# Side-chain swaps in a minibinder against a bacterial LEA-2 domain protein

The target is a bacterial protein containing a late embryogenesis abundant (LEA-2) domain. Its site spans several strands and adjoining loops, with both aromatic and charged side chains. All structures and binding effects described here are computed, not measured.

Target sequence: MNKWLKIGIAGGLVLGAVKLFKMKTVSEKMVSNLSNPRIHKVDLKGIAFRTEIKIQNPTKNSMSITKPAVTLSTNGKYITSNSPEQKNITIQPLATTTIDTIELNIGWTALAGYVTGIITKAPTIIAAFKKKDLNAIAAALAIPMEMKYSLYANGLFYESEPQKIM

Starting 76-residue minibinder: LVDRLVAAARRESGASPEQIELFEAFLRFKAERKGGEEGLQAEELKNDFRAVMLFSNQMSDEIIDRHQAVISRVMA

Backbone model:
Amino acid sequence: MNKWLKIGIAGGLVLGAVKLFKMKTVSEKMVSNLSNPRIHKVDLKGIAFRTEIKIQNPTKNSMSITKPAVTLSTNGKYITSNSPEQKNITIQPLATTTIDTIELNIGWTALAGYVTGIITKAPTIIAAFKKKDLNAIAAALAIPMEMKYSLYANGLFYESEPQKIM
Amino acid sequence: LVDRLVAAARRESGASPEQIELFEAFLRFKAERKGGEEGLQAEELKNDFRAVMLFSNQMSDEIIDRHQAVISRVMA
């Protein structure tokens, strides 16, 4: 159920992502987090993941950021990242900006490098997705997955800690 | 290690001075996050740098490829 998924991810988000947008600069007050990381679609092509990112600017100054790059990994090993999209985003002062939907796609054959027998398991995972059974999907994949994001803000690089999403 | 990577990229990548500054900022952040330069992993650097540079449209594929080649050679 979507509420359970959000609670589980939010729990990890609260514990592992109470990190401020940390830089060794004057602008270390910015706070950011993944919002609603989720499996969007599972079909014959593979799995699509989605997330938003919330960025809080507690200062009175606007800030320009690059649209975040989101990467998916398992036990620190890179799996995939979102497709490139050129966009600079203005973060308004004293506001929270939600970076709209970021999508990552991975095909079944690419997953074979990380999940033994994934091609055979794909029908089960597709069926579990249709039932919104996150536990069944996680059990069938049988690997941990983490998301992290990175961006430049005023020429300074920032990368989140990896956050477990399953 | 970071200084060597930056110097090599400055000589070999064809990147502008501004682009080299982005590469340096990236490397120093990763080194600090990893507890020092010895924690840096070449494959992680190459993948993460490509992702952020392509997504932010800060470098062409060709210039990114040259930075990745510098990472591979210097960290071999």
């Amino acid at each position: 159920m979507n509420k359970w998924l959000k609670i589980g991810i939010a729990g990890g988000l609260v514990l592992g992502a109470v990190k401020l947008f940390k830089m060794k600069t004057v602008s270390e007050k910015m706070v950011s987090n993944l919002s609603n990381p989720r499996i969007h679609k599972v079909d014959l092509k593979g799995i699509a993941f989605r997330t938003e990112i919330k960025i809080q600017n507690p200062t009175k100054n606007s800030m320009s950021i690059t649209k975040p790059a989101v990467t998916l990994s398992t036990n620190g090993k890179y799996i995939t990242s979102n497709s490139p999209e050129q966009k600079n985003i203005t973060i308004q002062p004293l506001a929270t900006t939600t970076i709209d939907t970021i999508e990552l796609n991975i095909g079944w054959t690419a997953l074979a490098g990380y999940v033994t027998g994934i091609i055979t398991k794909a029908p089960t995972i597709i069926a579990a997705f249709k039932k919104k059974d996150l536990n069944a999907i996680a059990a069938a994949l049988a690997i941990p997955m983490e998301m992290k994001y990175s961006l430049y803000a005023n020429g300074l690089f920032y990368e989140s800690e990896p956050q477990k999403i399953m | 290690l970071v200084d060597r990577l930056v110097a090599a990229a400055r000589r070999e990548s064809g990147a502008s001075p501004e682009q080299i500054e982005l590469f340096e900022a990236f490397l120093r952040f990763k080194a600090e996050r990893k507890g020092g330069e010895e924690g840096l992993q070449a494959e992680e650097l190459k993948n993460d740098f490509r992702a952020v540079m392509l997504f932010s449209n800060q470098m062409s594929d060709e210039i990114i490829d040259r930075h990745q080649a510098v990472i591979s050679r210097v960290m071999a």

In the starting model, binder helix 2 lies along target Tyr152 and Phe157 to Glu161. Helix 3 and the following loop reach from that surface to target Thr66 to Ala69 and Asn82 to Gln86. Each mutant is built on and compared with the current lead, initially the starting design. All swaps are in the binder.

Mutant 1. Predicted binding with A51L, M53L and Q58Y trails the current lead by far. Originally, Met53 in helix 3 rests on target Tyr152, while binder Ala51 and Gln58 only graze the site. The mutant cannot be placed reliably, so no single swap can be blamed.

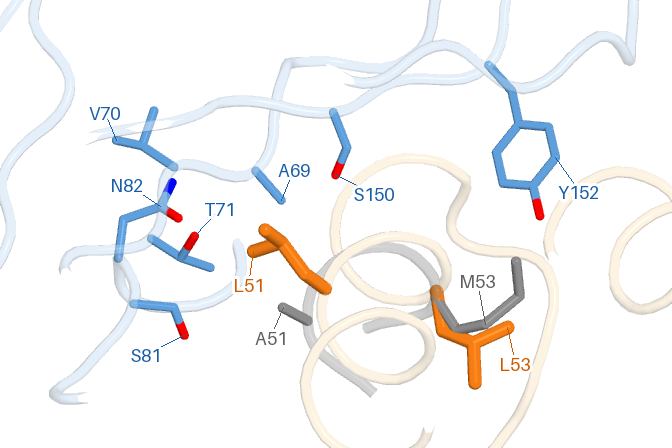
A51L and M53L overlaid on the earlier pose near target Ala69, Ser81 and Tyr152, with old side chains gray, new ones orange and target residues blue. Dashes in these pictures mark polar contacts in a single prediction; a bond that most other predictions lack is treated as absent in the text.

Mutant 2. It would seem that F49I, V52S and M53W leave predicted affinity much lower. Binder Val52 in helix 3 had nestled against target Ser150, Tyr152 and Phe157, and a polar serine may suit that largely aromatic patch poorly. No dependable pose emerges to test this.

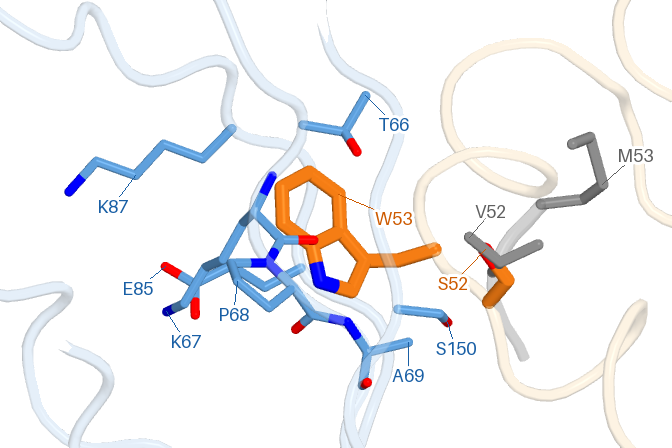
M53W and V52S overlaid on the earlier pose near target Thr66, Ala69 and Ser150.

Mutant 3. According to the model, L22M, F29W and F55I likely diminish binding greatly. All alter established contacts: binder Leu22 with target Tyr152, binder Phe29 with target Phe157 to Glu159, and binder Phe55 with the loops around target Lys67 and Pro84. The new pose is too uncertain to interpret.

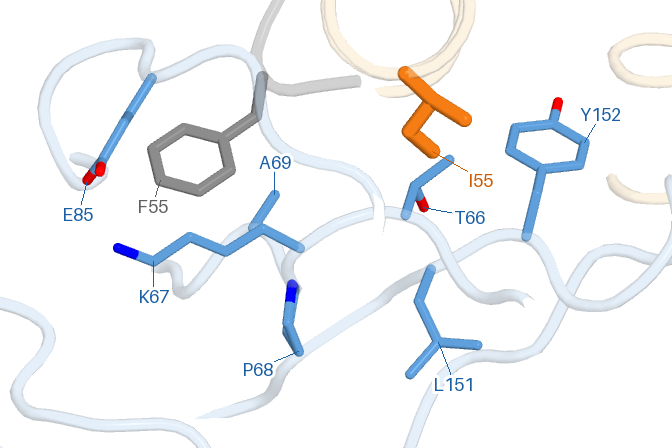
F55I overlaid on the earlier pose near target Lys67, Pro68, Ala69 and Glu85.

Mutant 4. A51L alone pushes predicted binding sharply downward. Binder Ala51 only brushes target Ala69, Thr71 and Ser81, and the leucine version has no trustworthy pose. The larger side chain may be hard to accommodate in this particular design.

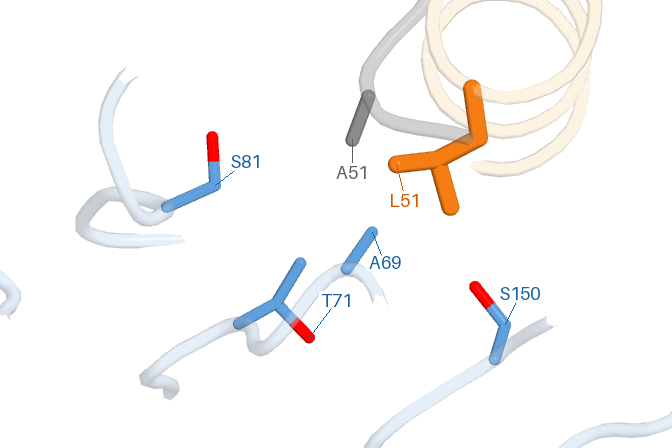
A51L overlaid on the earlier pose near target Ala69, Thr71 and Ser81.

Mutant 5. Modelled binding with F55H, N57H and Q58Y far surpasses that of the current lead. At the end of helix 3, His55 keeps much of the phenylalanine's contact and adds hydrogen bonds to target Asn82 and the Glu85 backbone. A ring with polar nitrogens plausibly suits these polar loops. Binder His57 still touches target Gln86 but loses the asparagine's hydrogen bond, while binder Tyr58 settles against target Thr66 and Tyr152. The swaps share the credit, and all carry forward.

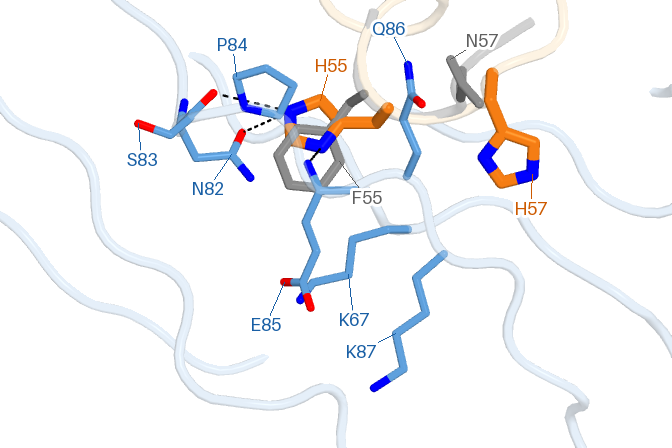
F55H and N57H near target Lys67, Asn82, Pro84, Glu85 and Gln86.

Mutant 6. F26Y, F29W and Y58V appear to leave computed affinity far lower. The new helix 2 rings keep their predecessors' contacts, with binder Trp29 also reaching target Thr25. Binder Val58, however, loses hold of target Thr66 and Tyr152, suggesting that this loop position needs a longer reach.

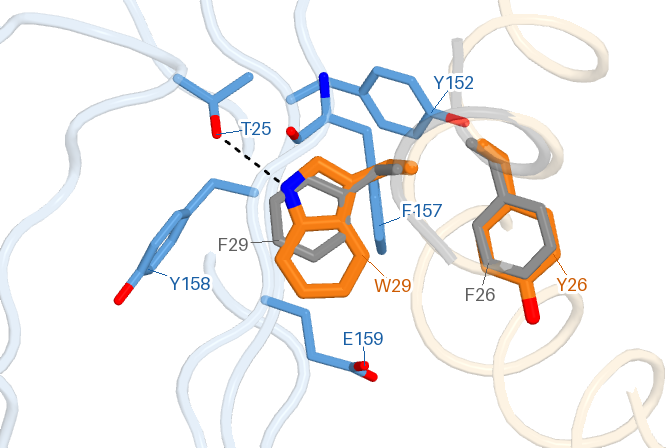
F29W and F26Y near target Thr25, Phe157, Tyr158 and Glu159.

Mutant 7. The model indicates that D48E, S56Q and Y58T likely weaken binding severely. Binder Glu48 preserves the salt bridge to target Lys148, and binder Gln56 hydrogen-bonds to target Thr66 and meets Tyr152. Yet binder Thr58 makes no lasting contact and the pose moves, again pointing to the missing ring.

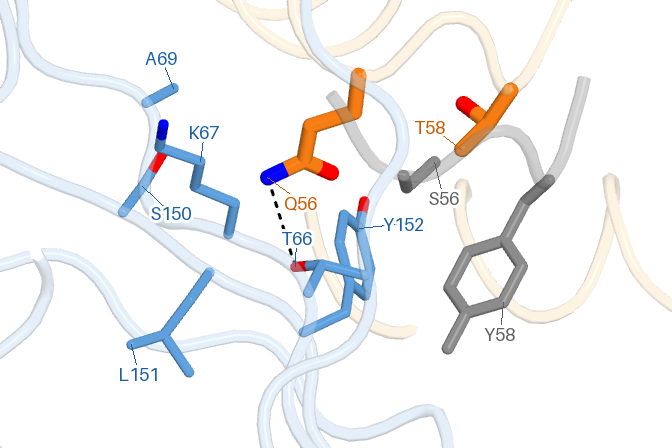
S56Q and Y58T near target Thr66, Lys67 and Tyr152.

Mutant 8. L22F, F29S and F49A drive predicted binding steeply down. Serine removes the binder ring lying across target Phe157 to Glu159, and binder Phe22 adds bulk beside target Tyr152 and Gly155. Either could matter, but no credible pose is available to separate them.

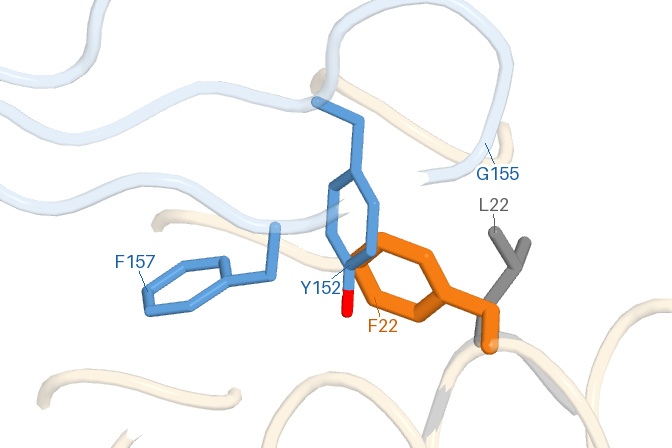
L22F overlaid on the earlier pose near target Tyr152, Gly155 and Phe157.

Mutant 9. Predicted binding with A25H surpasses that of the current lead. Ala25 in helix 2 scarcely reaches target Gly155 and Phe157, whereas histidine hydrogen-bonds to the Gly155 backbone and leans on Leu156. It probably fills unused space beside this turn. The swap is retained.

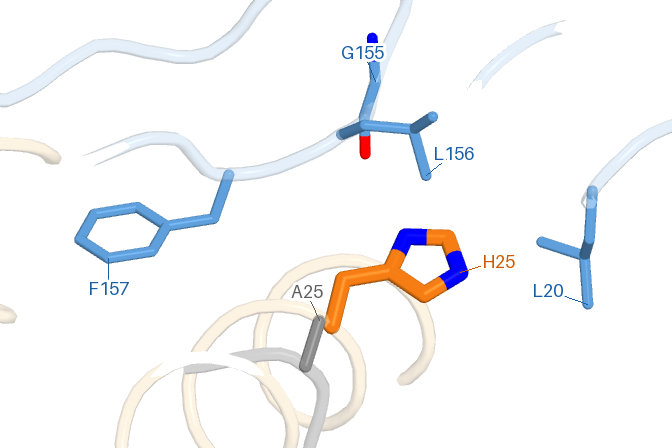
A25H near target Gly155, Leu156 and Phe157.

Mutant 10. A51L, made on the updated design, seems to leave predicted affinity about where it was. Binder Leu51 now contacts target Ala69 and Ser81, while binder Lys30 and Asn47 slip off target Glu159 and Tyr78, respectively. The contrast with mutant 4 shows that a swap's effect can depend on its background. Ala51 stays.

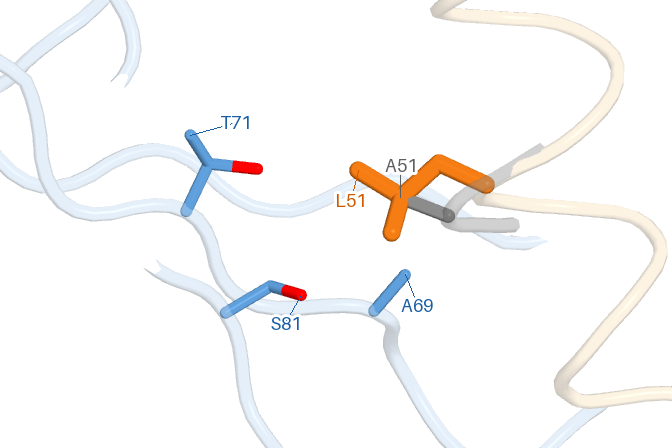
A51L near target Ala69, Thr71 and Ser81.

Mutant 11. In the model, L22V, F29A and R33N likely diminish binding greatly. Binder Ala29 keeps only target Phe157. Binder Asn33, shorter than arginine and uncharged, gives up the salt bridge to target Glu161 and hydrogen bonds to the Glu159 and Ser160 backbone. The pose shifts, consistent with helix 2 losing its grip on this strand.

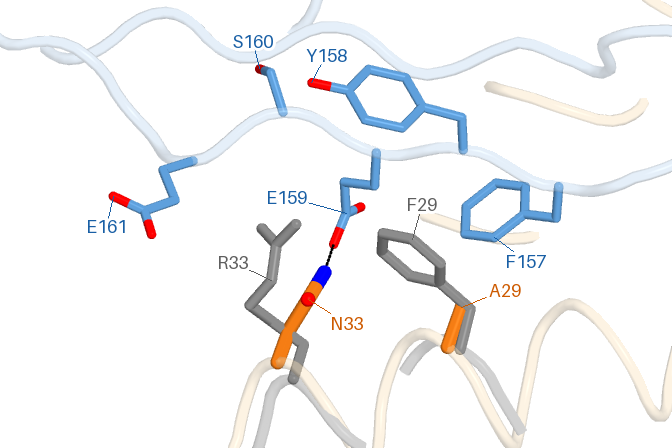
R33N and F29A near target Phe157, Glu159, Ser160 and Glu161.

Mutant 12. F26K pushes computed binding far downward. Binder Lys26 still touches target Phe157, but binder Val52 loses target Ser150 and Leu151. A flexible, charged chain is probably a poor substitute for a ring on this hydrophobic patch.

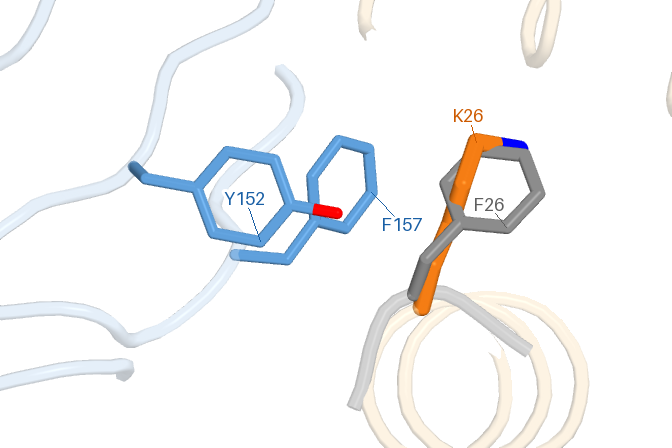
F26K near target Tyr152 and Phe157.

Mutant 13. Predicted binding with F26H, F29Y and F49H falls far behind the current lead. Each swap makes a ring facing target Tyr152 or Phe157 more polar. That may be the cost, though without a reliable pose the cause remains open.

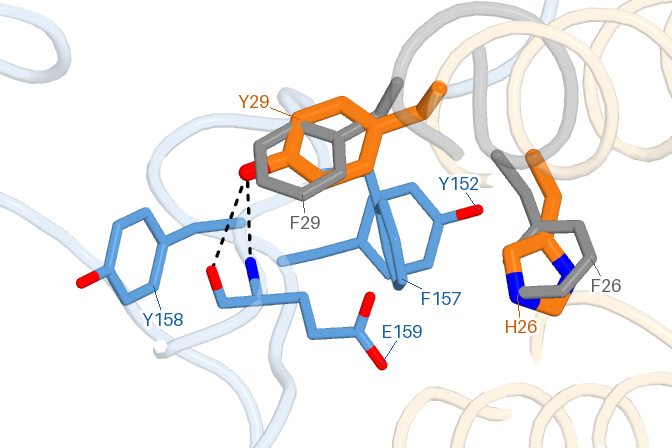
F29Y and F26H near target Tyr152, Phe157 and Glu159.

Mutant 14. It would seem that L22Q, D48G and Y58F leave modelled affinity lower. Binder Phe58 keeps the tyrosine's contacts, and binder Gln22 keeps target Tyr152 but loses Gly155. Binder Gly48 abandons the salt bridge to target Lys148 and may also loosen helix 3.

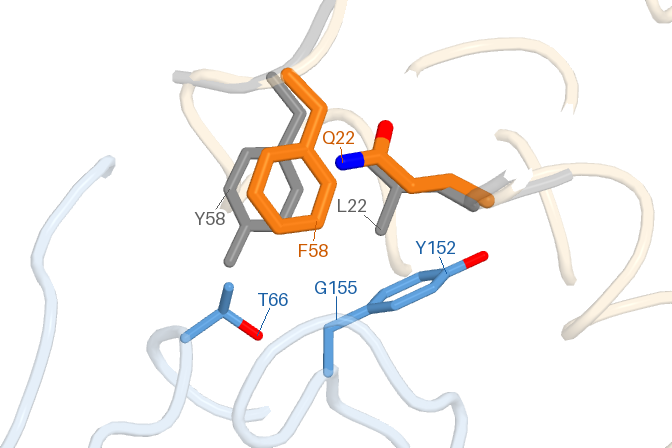
Y58F and L22Q near target Thr66, Tyr152 and Gly155.

Mutant 15. By the model's account, E21K, F29W and L54V likely have little effect on binding. Binder position 21 remains off the interface, Trp29 covers the same target strand, and Val54 still meets target Pro84. Binder Arg33 gains a salt bridge to target Glu159 as binder His25 loses its hydrogen bond. None of the swaps is kept.

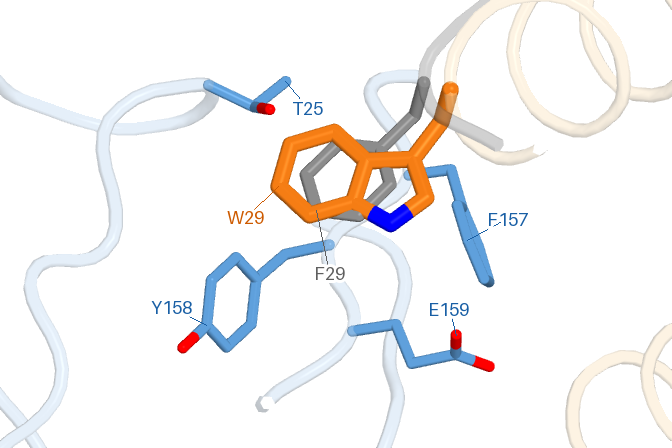
F29W near target Phe157, Tyr158 and Glu159.

Mutant 16. A51R, L54Q and S56A move predicted binding essentially nowhere. Binder Arg51 reaches target Tyr78 as binder Asn47 leaves it, and binder Gln54 stays on target Pro84. The salt bridge from binder Asp48 also disappears, so its loss alone may not explain mutant 14. The current lead stands.

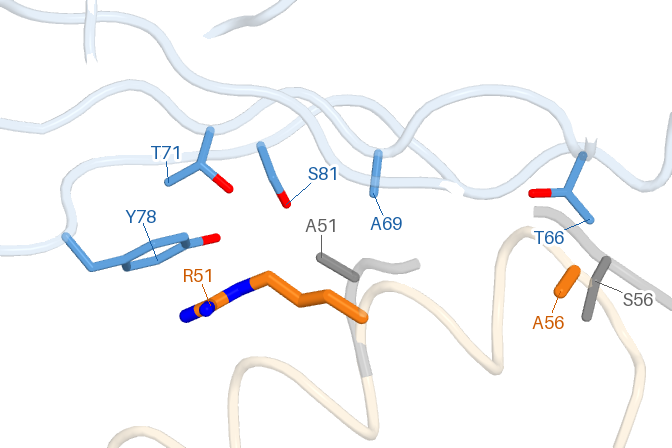
A51R and S56A near target Thr66, Ala69 and Tyr78.

Mutant 17. Computed binding with E21P, F26Y and N47R exceeds that of the current lead. Binder Pro21 stays clear of the target, while binder Tyr26 and Arg47 keep their predecessors' partners, target Phe157 and Tyr78. The contacts do not explain the gain. All three swaps carry forward.

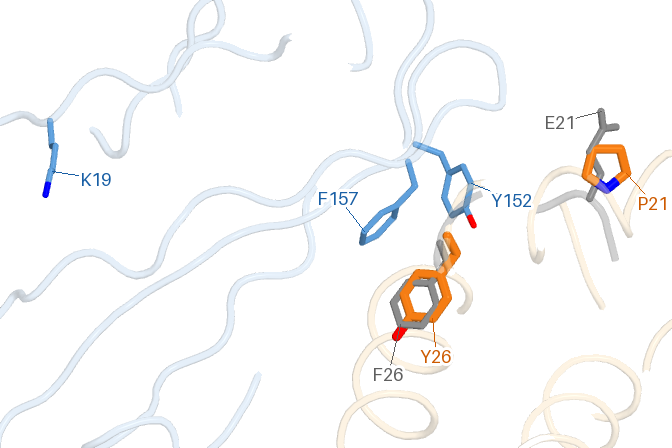
F26Y and E21P with target Lys19, Tyr152 and Phe157.

Mutant 18. R33Y, E44R and S56L appear to leave predicted affinity much lower. Tyrosine cannot reproduce the salt bridge from binder Arg33 to target Glu161, and binder Arg44 brings positive charge near target Lys148. No convincing pose forms, so both explanations are tentative.

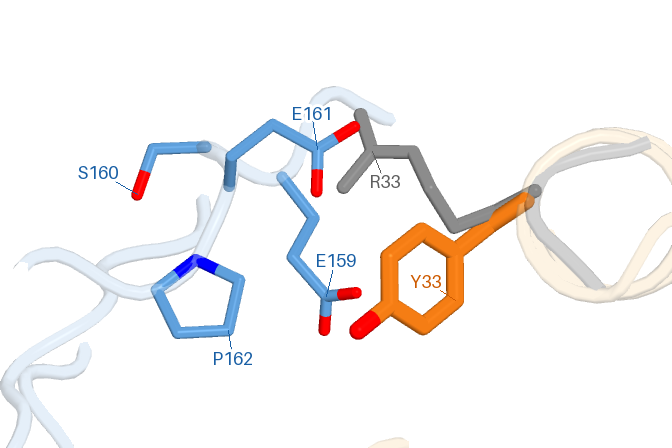
R33Y overlaid on the earlier pose near target Glu159, Ser160 and Glu161.

The best design is mutant 17, which carries E21P, A25H, F26Y, N47R, F55H, N57H and Q58Y. Its interface is modelled with confidence, and its predicted binding is far stronger than at the start.

Final sequence: LVDRLVAAARRESGASPEQIPLFEHYLRFKAERKGGEEGLQAEELKRDFRAVMLHSHYMSDEIIDRHQAVISRVMA

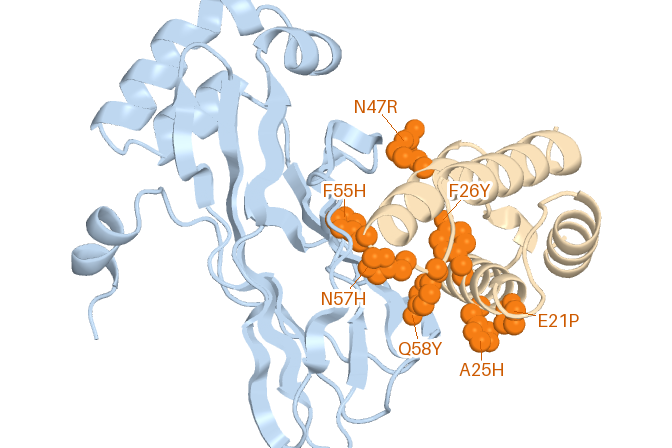
The final complex, with the target pale blue, the binder pale orange and side chains that differ from the start as orange spheres.

The predictions favor hydrophobic cover for target Tyr152 and Phe157, supplied by binder Leu22, Val52 and Met53, with phenylalanine or tyrosine at 26, phenylalanine or tryptophan at 29, and a ring at 58. Around this core they favor polar partners: binder His25 beside target Gly155 and Leu156, binder His55 at the loop bearing target Glu85, and binder Arg33 at target Glu161. Binder positions 21 and 54 look permissive, while extra bulk at 51 brings no predicted gain. Lysine at 26 is the clearest swap to avoid. Small residues at 29 or 58 and the loss of Arg33 also look unfavorable, although that evidence comes only from combined swaps.